Nanobody design against the Amphi-Trp domain-containing protein of Nibricoccus aquaticus

The starting design is a 125-residue nanobody (VHH) that lays CDR2 and part of its framework against the target's strands, while CDR3 runs along a stretch near the target's C-terminus. All structures and outcomes here come from computer prediction, with no experimental check.

Target sequence: MASNRTLLAALSEQLEPKGTFVLGGESIILLGQKKLKVGERYPITFEGAVYELEITAIETTRFSVRYKNEEITRPIVITKSGK

Starting design: QVQLVESGGGSVQAGGSLRLSCAASGTFSRIVNFGWFRQAPGKEREGVAALFIGPGLTYYADSVKGRFTVSLDNAKNTVYLQMNSLKPEDTALYYCAAQVVLDTDEERGPLTDYWGQGTQVTVSA

This is the structural model for those sequences.
Amino acid sequence: MASNRTLLAALSEQLEPKGTFVLGGESIILLGQKKLKVGERYPITFEGAVYELEITAIETTRFSVRYKNEEITRPIVITKSGK
Amino acid sequence: QVQLVESGGGSVQAGGSLRLSCAASGTFSRIVNFGWFRQAPGKEREGVAALFIGPGLTYYADSVKGRFTVSLDNAKNTVYLQMNSLKPEDTALYYCAAQVVLDTDEERGPLTDYWGQGTQVTVSA
């Protein structure tokens, strides 16, 4: 069984960040087709199970997610062709 | 490498309308999103509206929702902010911002932020 940190790393790689925007004190990230604020959760299916990742930080070029007591920060890397 | 130029600011009485424009030019693979920000004297800069170009999704701060509309002319790389029912509280320097994927050899690249110099909007009571 993978540790929660190893699992979180794998789950976070499945995320498809499309961009961010900061509105006053609120930050928004677009993951796939879903917009999320800090504190909101994103469901992700991995190997037949559904996990929920909490958004803990959103910055212009990176974002952070949490699963259980583990947290990871990911860069926002976008394909040049779009989508 | 990327320049953003705002225009369309000015003075208007409360209840009036203005349309801001922001034209993007320069060297880039594509623009991912546009945002409008504003800063009133003595206040921190705040985000007002955003447009995520791929999915076509828009966002608005609560204070402007229903009154402001962001739109895009993709052929001109120009984003607009239509501001209706203006209030004195909307008085601020308005900035355009964009997140851009720069032209590189890699298929995927990091987002890079660009900002305009701002255009003044003044709303009198």

Numbering is sequential along each chain, not by an antibody scheme. The binder's Phe37, Ala50 and Phe52 gather around target Phe21, and its Asn33 and Gln99 hydrogen-bond to target Thr20. In CDR3, Val101, Gly109 and Leu111 meet target Ile78, and several polar residues reach target Lys80. Each variant is made from the working design, the best so far, and compared with it. Mutations are always in the binder.

Leu111His changes a CDR3 leucine that rests on target Ile76 and Ile78. Predicted affinity decreases. The variant has no reliable pose, so its contacts cannot be read, but a polar ring is probably a poor partner for these isoleucines.

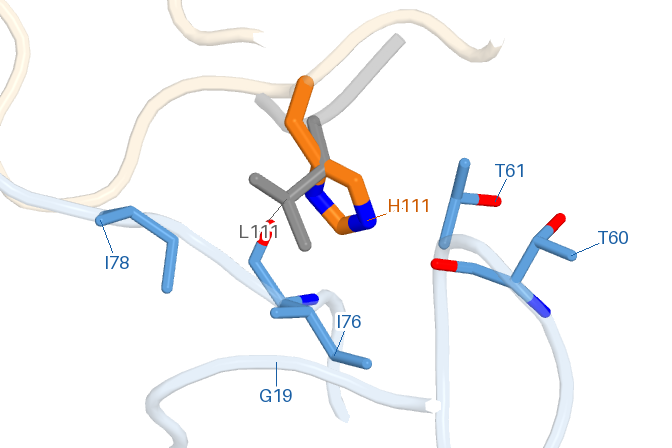
Leu111His laid onto the earlier pose near target Ile76 and Ile78, with the old side chain gray, the new one orange and target residues blue. Each close-up shows one of several predicted models, with close polar atoms joined by dashes; some don't hold up in repeat predictions, and the text doesn't count them.

Ala50Val enlarges a CDR2 residue that lies against target Phe21. The modelled interface improves greatly, and this becomes the working design. Val50 keeps the same partner, and its extra methyl groups likely fill space beside the ring. Elsewhere, binder Val32 gains target Ile78 and binder Leu57 gains target Gln33, while a few contacts lapse, including the hydrogen bond from binder Asp113 to target Thr60.

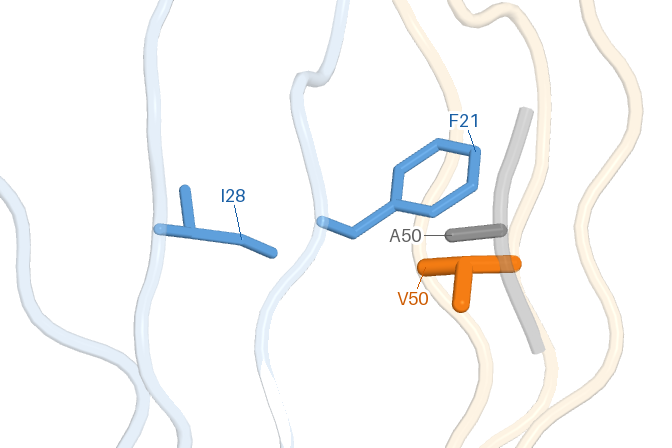
Ala50Val with target Phe21 and Ile28.

Phe52Ser replaces a CDR2 ring that covers target Gly19, Thr20, Ile28 and Leu30. The variant is predicted to bind more weakly. Serine only grazes Leu30, and the hydrogen bond from binder Asn33 shifts from the backbone of target Thr20 to that of Lys18. Losing the broad nonpolar cover is the likely cost.

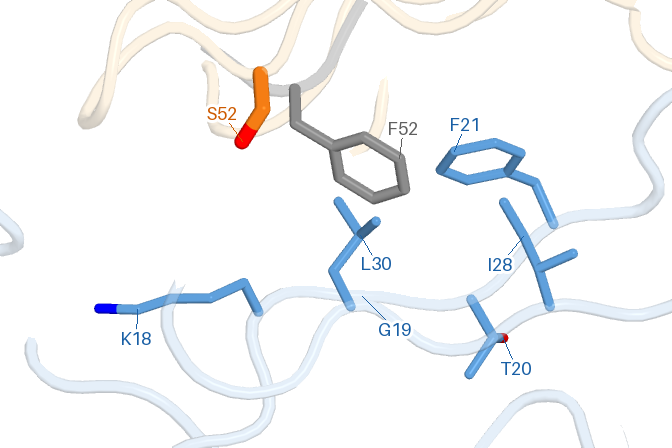
Phe52Ser with target Gly19, Thr20, Ile28 and Leu30.

Arg108Leu alters a CDR3 arginine that bonds to the backbone of target Val77 and lies along Val77, Ile78 and Thr79. Predicted affinity is about the same, and the arginine stays. Leucine still touches Val77 and Thr79 without the hydrogen bond, which suggests that the charged tip adds little.

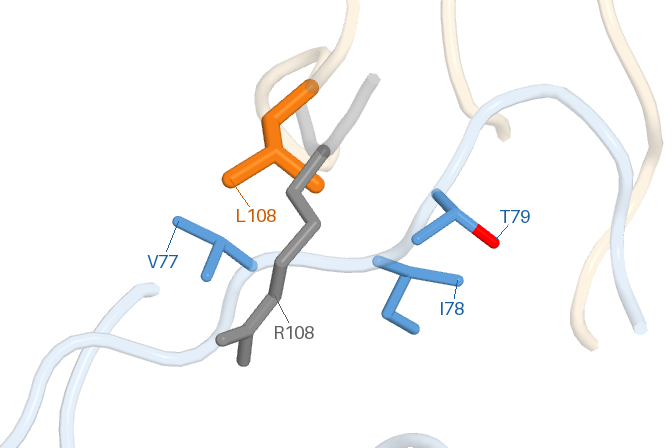
Arg108Leu with target Val77, Ile78 and Thr79.

Phe52Arg puts a charge in place of the ring over target Gly19, Thr20, Ile28 and Leu30. The modelled interface deteriorates sharply. The nanobody adopts a different pose, with Arg52 hydrogen-bonding to target Thr20 and the Thr60 backbone and touching Phe21. These bonds apparently cannot replace the ring's fit on the nonpolar patch.

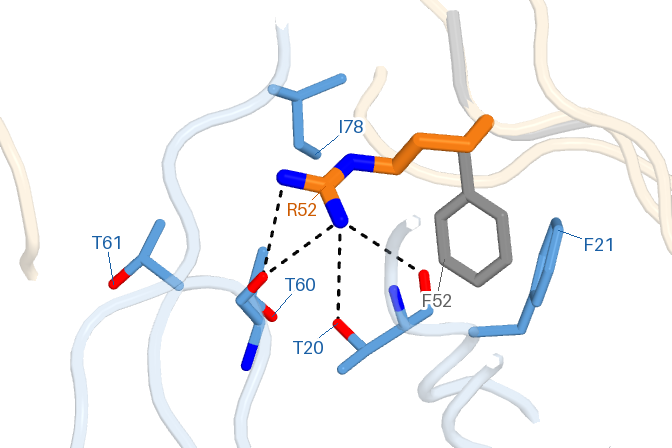
Phe52Arg, with the old binder laid onto the new pose, near target Thr20, Phe21 and Thr60.

Asp113Arg reverses the charge of a CDR3 residue that now only brushes target Thr60. Predicted affinity increases, and the mutation joins Val50 in the working design. Arg113 hydrogen-bonds to the backbone of target Thr20, and binder Pro55 regains a contact with target Leu30. The longer side chain probably helps by reaching a backbone carbonyl, to which aspartate cannot donate a bond.

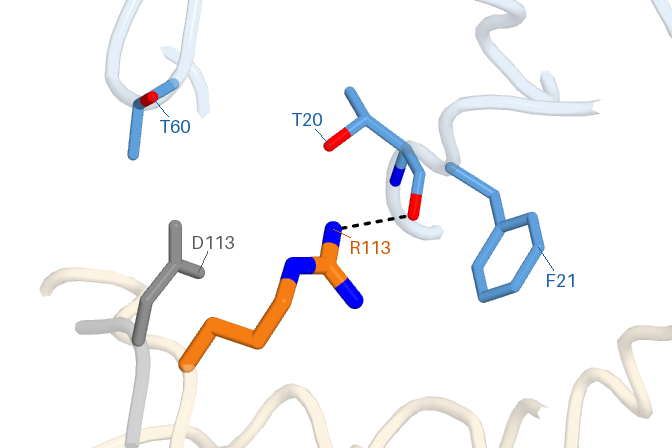
Asp113Arg with target Thr20, Phe21 and Thr60.

Arg108Tyr swaps the arginine, now simply resting on target Val77 and Thr79, for an aromatic residue. The prediction hardly moves, and the mutation is not kept. Tyrosine touches the same residues, although nearby CDR3 contacts with target Ile78 and Lys80 drop away. The position seems tolerant of quite different long or bulky side chains.

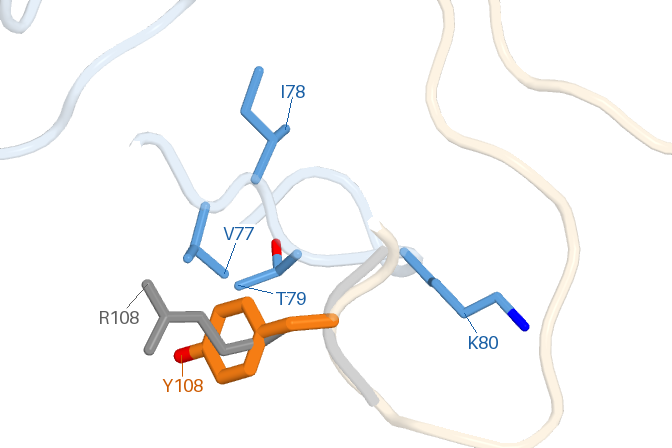
Arg108Tyr with target Val77 through Lys80.

Asn33His changes the CDR1 residue that bonds to the backbone of target Thr20. This is expected to hurt. Histidine keeps the bond and adds contact with target Phe21, but binder Gln99 loses its hydrogen bonds to Thr20 and binder Phe52 leaves target Ile28. The larger ring may crowd its neighbors.

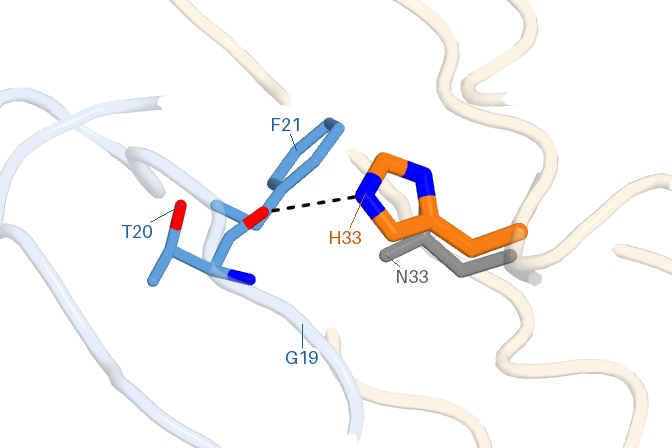
Asn33His with target Gly19, Thr20 and Phe21.

Leu57Arg replaces a CDR2 leucine that leans on target Gln33. The variant is inferior by the score. Arginine forms a hydrogen bond to Gln33, but such a bond competes with water and may be worth less than the leucine's packing.

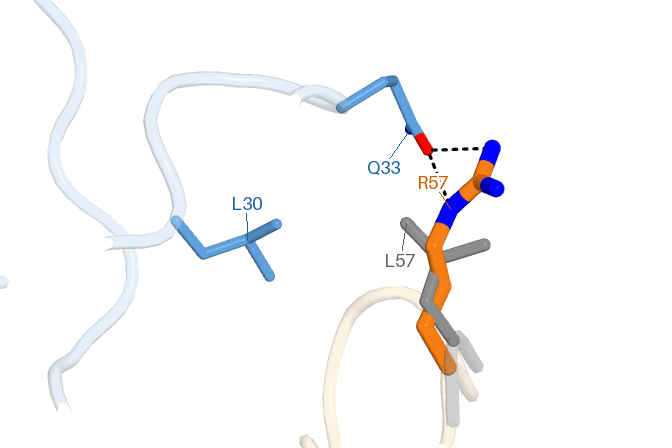
Leu57Arg with target Leu30 and Gln33.

Arg30Val shortens a CDR1 residue that bonds to the backbone of target Thr79. Predicted binding is essentially unchanged, and the working design keeps Arg30. Valine has no stable target contact, and binder Val101 and Thr104 lose contacts with target Lys80, so this edge of the interface appears to contribute little.

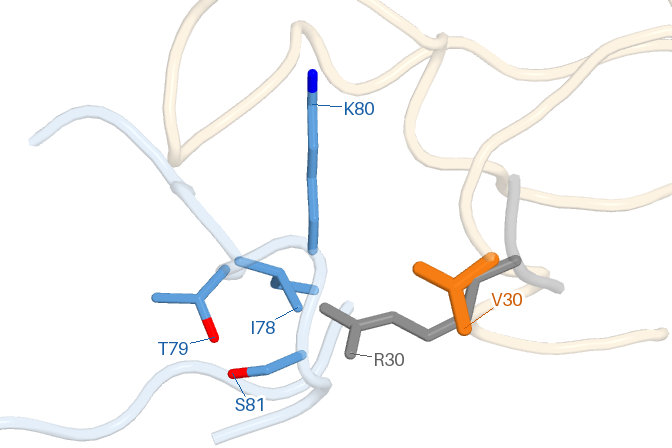
Arg30Val with target Thr79 and Lys80.

Gly109Phe adds a large side chain where the CDR3 backbone hydrogen-bonds to the backbone of target Ile78. Predicted affinity falls. The bond survives and the ring lies against target Lys80, but binder Val101, Thr104 and Glu106 lose contacts with that lysine. A side chain here may disturb a loop shape that glycine permits.

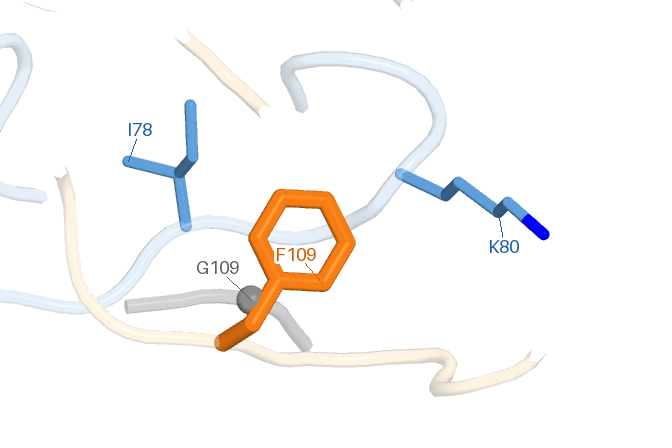
Gly109Phe with target Ile78 and Lys80.

Phe52Met substitutes a flexible nonpolar chain for the ring, which at this stage touches target Lys18, Gly19, Ile28 and Leu30. The variant is predicted to bind much more weakly. Methionine retains only Lys18 and Leu30, while binder Phe37 loses target Phe21 and binder Pro55 loses Leu30. Nonpolar character alone seems insufficient without the ring's flat, rigid shape.

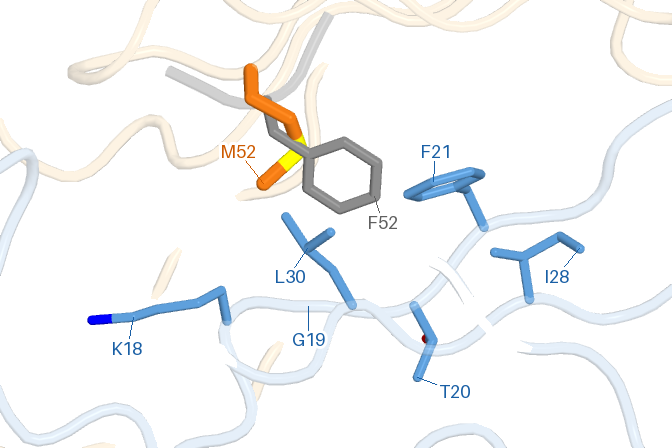
Phe52Met with target Lys18, Gly19, Ile28 and Leu30.

Leu111Phe enlarges the leucine on target Ile76 and Ile78. The modelled interface deteriorates. Phenylalanine touches Ile78 but no longer Ile76. Together with the histidine result, this suggests that a branched aliphatic chain fits here better than a ring.

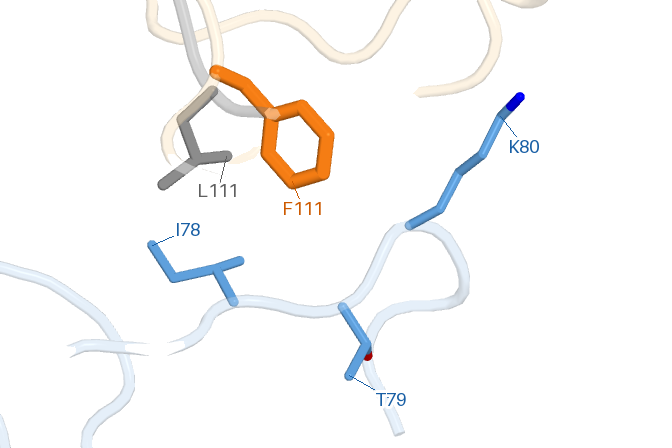
Leu111Phe, with the old binder laid onto the new pose, near target Ile78, Thr79 and Lys80.

Pro110Lys replaces a CDR3 proline that has only a glancing contact with target Val77. The variant is superior by the score, so Lys110 is carried forward with Val50 and Arg113. Lysine merely skims target Ile76, and binder Val101 and Thr104 lose their contacts with target Lys80. The contacts do not explain the gain, though removing proline might let the loop relax.

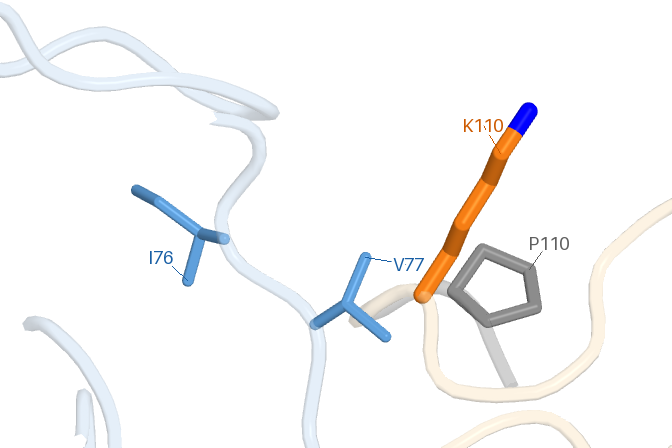
Pro110Lys with target Ile76 and Val77.

Phe52Val puts a small branched residue in place of the ring on target Gly19, Ile28 and Leu30. Predicted affinity decreases steeply. Valine reaches only Leu30, and binder Pro55 and Leu57 lose target Leu30 and Gln33, respectively. The ring probably both spans the patch and positions the rest of CDR2, although the contacts leave it unclear why serine costs less than valine or methionine.

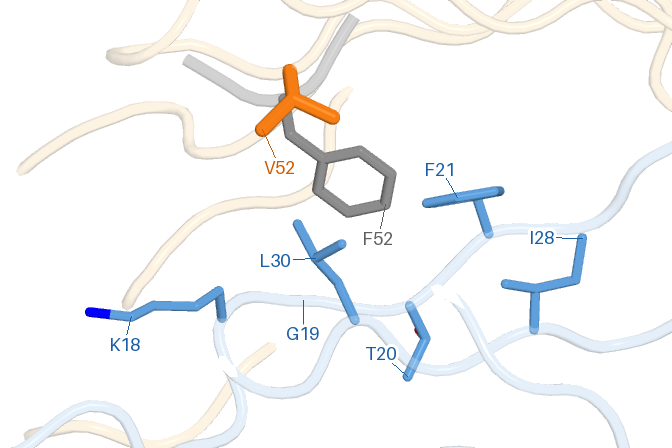
Phe52Val with target Gly19, Ile28 and Leu30.

Ser29Phe changes a CDR1 serine that by now has no lasting contact with the target. It is expected neither to help nor to hurt, and it is not adopted. Phenylalanine also finds no stable partner, which likely explains the lack of effect, although some contacts shift elsewhere.

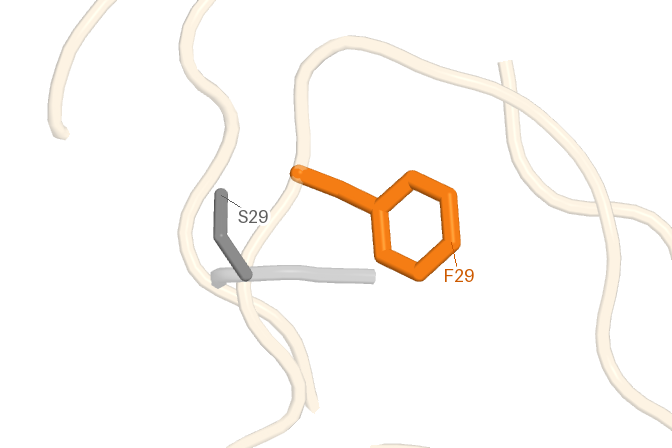
Ser29Phe, with the old binder laid onto the new pose and no target residue close enough to be drawn.

Val50Thr trades a methyl group for a hydroxyl on the residue against target Phe21. The variant is predicted to bind far more weakly. Threonine still touches Phe21, but its neighbors rearrange: binder Phe37 moves from that ring to target Val22, Phe52 from target Ile28 to Phe21, and Pro55 leaves target Leu30. Since valine and threonine are nearly the same size, the likely cause is a polar group in a nonpolar cluster.

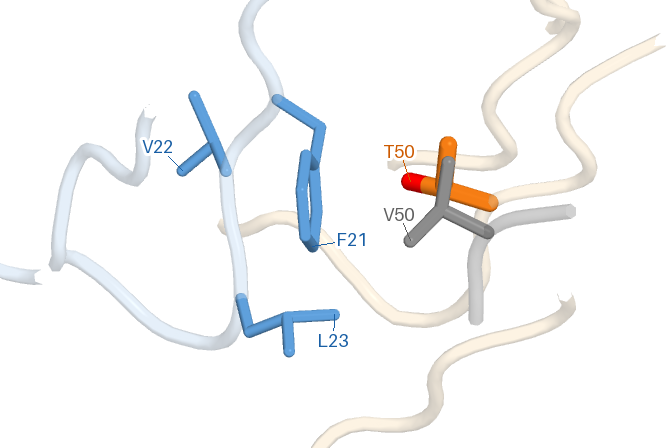
Val50Thr with target Phe21, Val22 and Leu23.

Gly109Ala adds just a methyl group to the glycine that pairs with the backbone of target Ile78. Predicted affinity decreases. The pairing persists, and CDR3 even gains contacts with target Val77 and Lys80, so the contacts do not account for the loss. As with phenylalanine, the loop may need a backbone conformation that comes most easily to glycine.

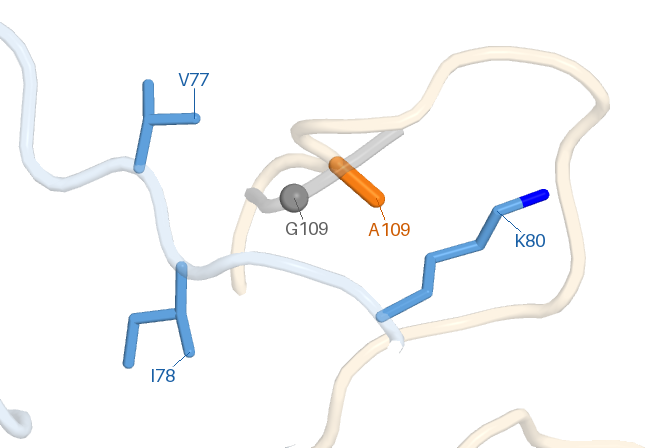
Gly109Ala with target Val77, Ile78 and Lys80.

The best design overall is Ala50Val + Pro110Lys + Asp113Arg. It is predicted to bind far more tightly than the start, and its interface is modelled with confidence.

Final design: QVQLVESGGGSVQAGGSLRLSCAASGTFSRIVNFGWFRQAPGKEREGVAVLFIGPGLTYYADSVKGRFTVSLDNAKNTVYLQMNSLKPEDTALYYCAAQVVLDTDEERGKLTRYWGQGTQVTVSA

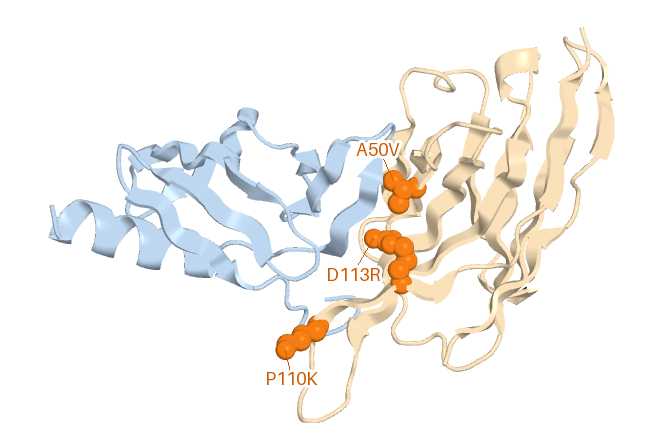
The whole final complex, with the target pale blue, the binder pale orange and the side chains that differ from the start as orange spheres.

The predictions favor a binder that fits closely on the target's nonpolar strand surface. Target Phe21 wants a nonpolar side chain of valine's size at binder position 50, alongside Phe37, and the patch of target Gly19, Ile28 and Leu30 wants phenylalanine at 52. Leucine is preferred to arginine at 57, against target Gln33. Target Thr20 is the polar anchor, served by the binder's compact Asn33, its Gln99 and a long donor such as arginine at 113. At target Ile76 and Ile78, the predictions favor leucine at binder position 111 and glycine at 109 for backbone pairing, with lysine ahead of proline between them for reasons that remain unclear.

Binder positions 29, 30 and 108 are indifferent to the mutations tried, and contacts with target Lys80 appear dispensable. The changes that the predictions disfavor are a polar group at 50, loss of the ring at 52, a ring at 33 or 111, and a side chain at 109, even when the new residue adds a contact of its own.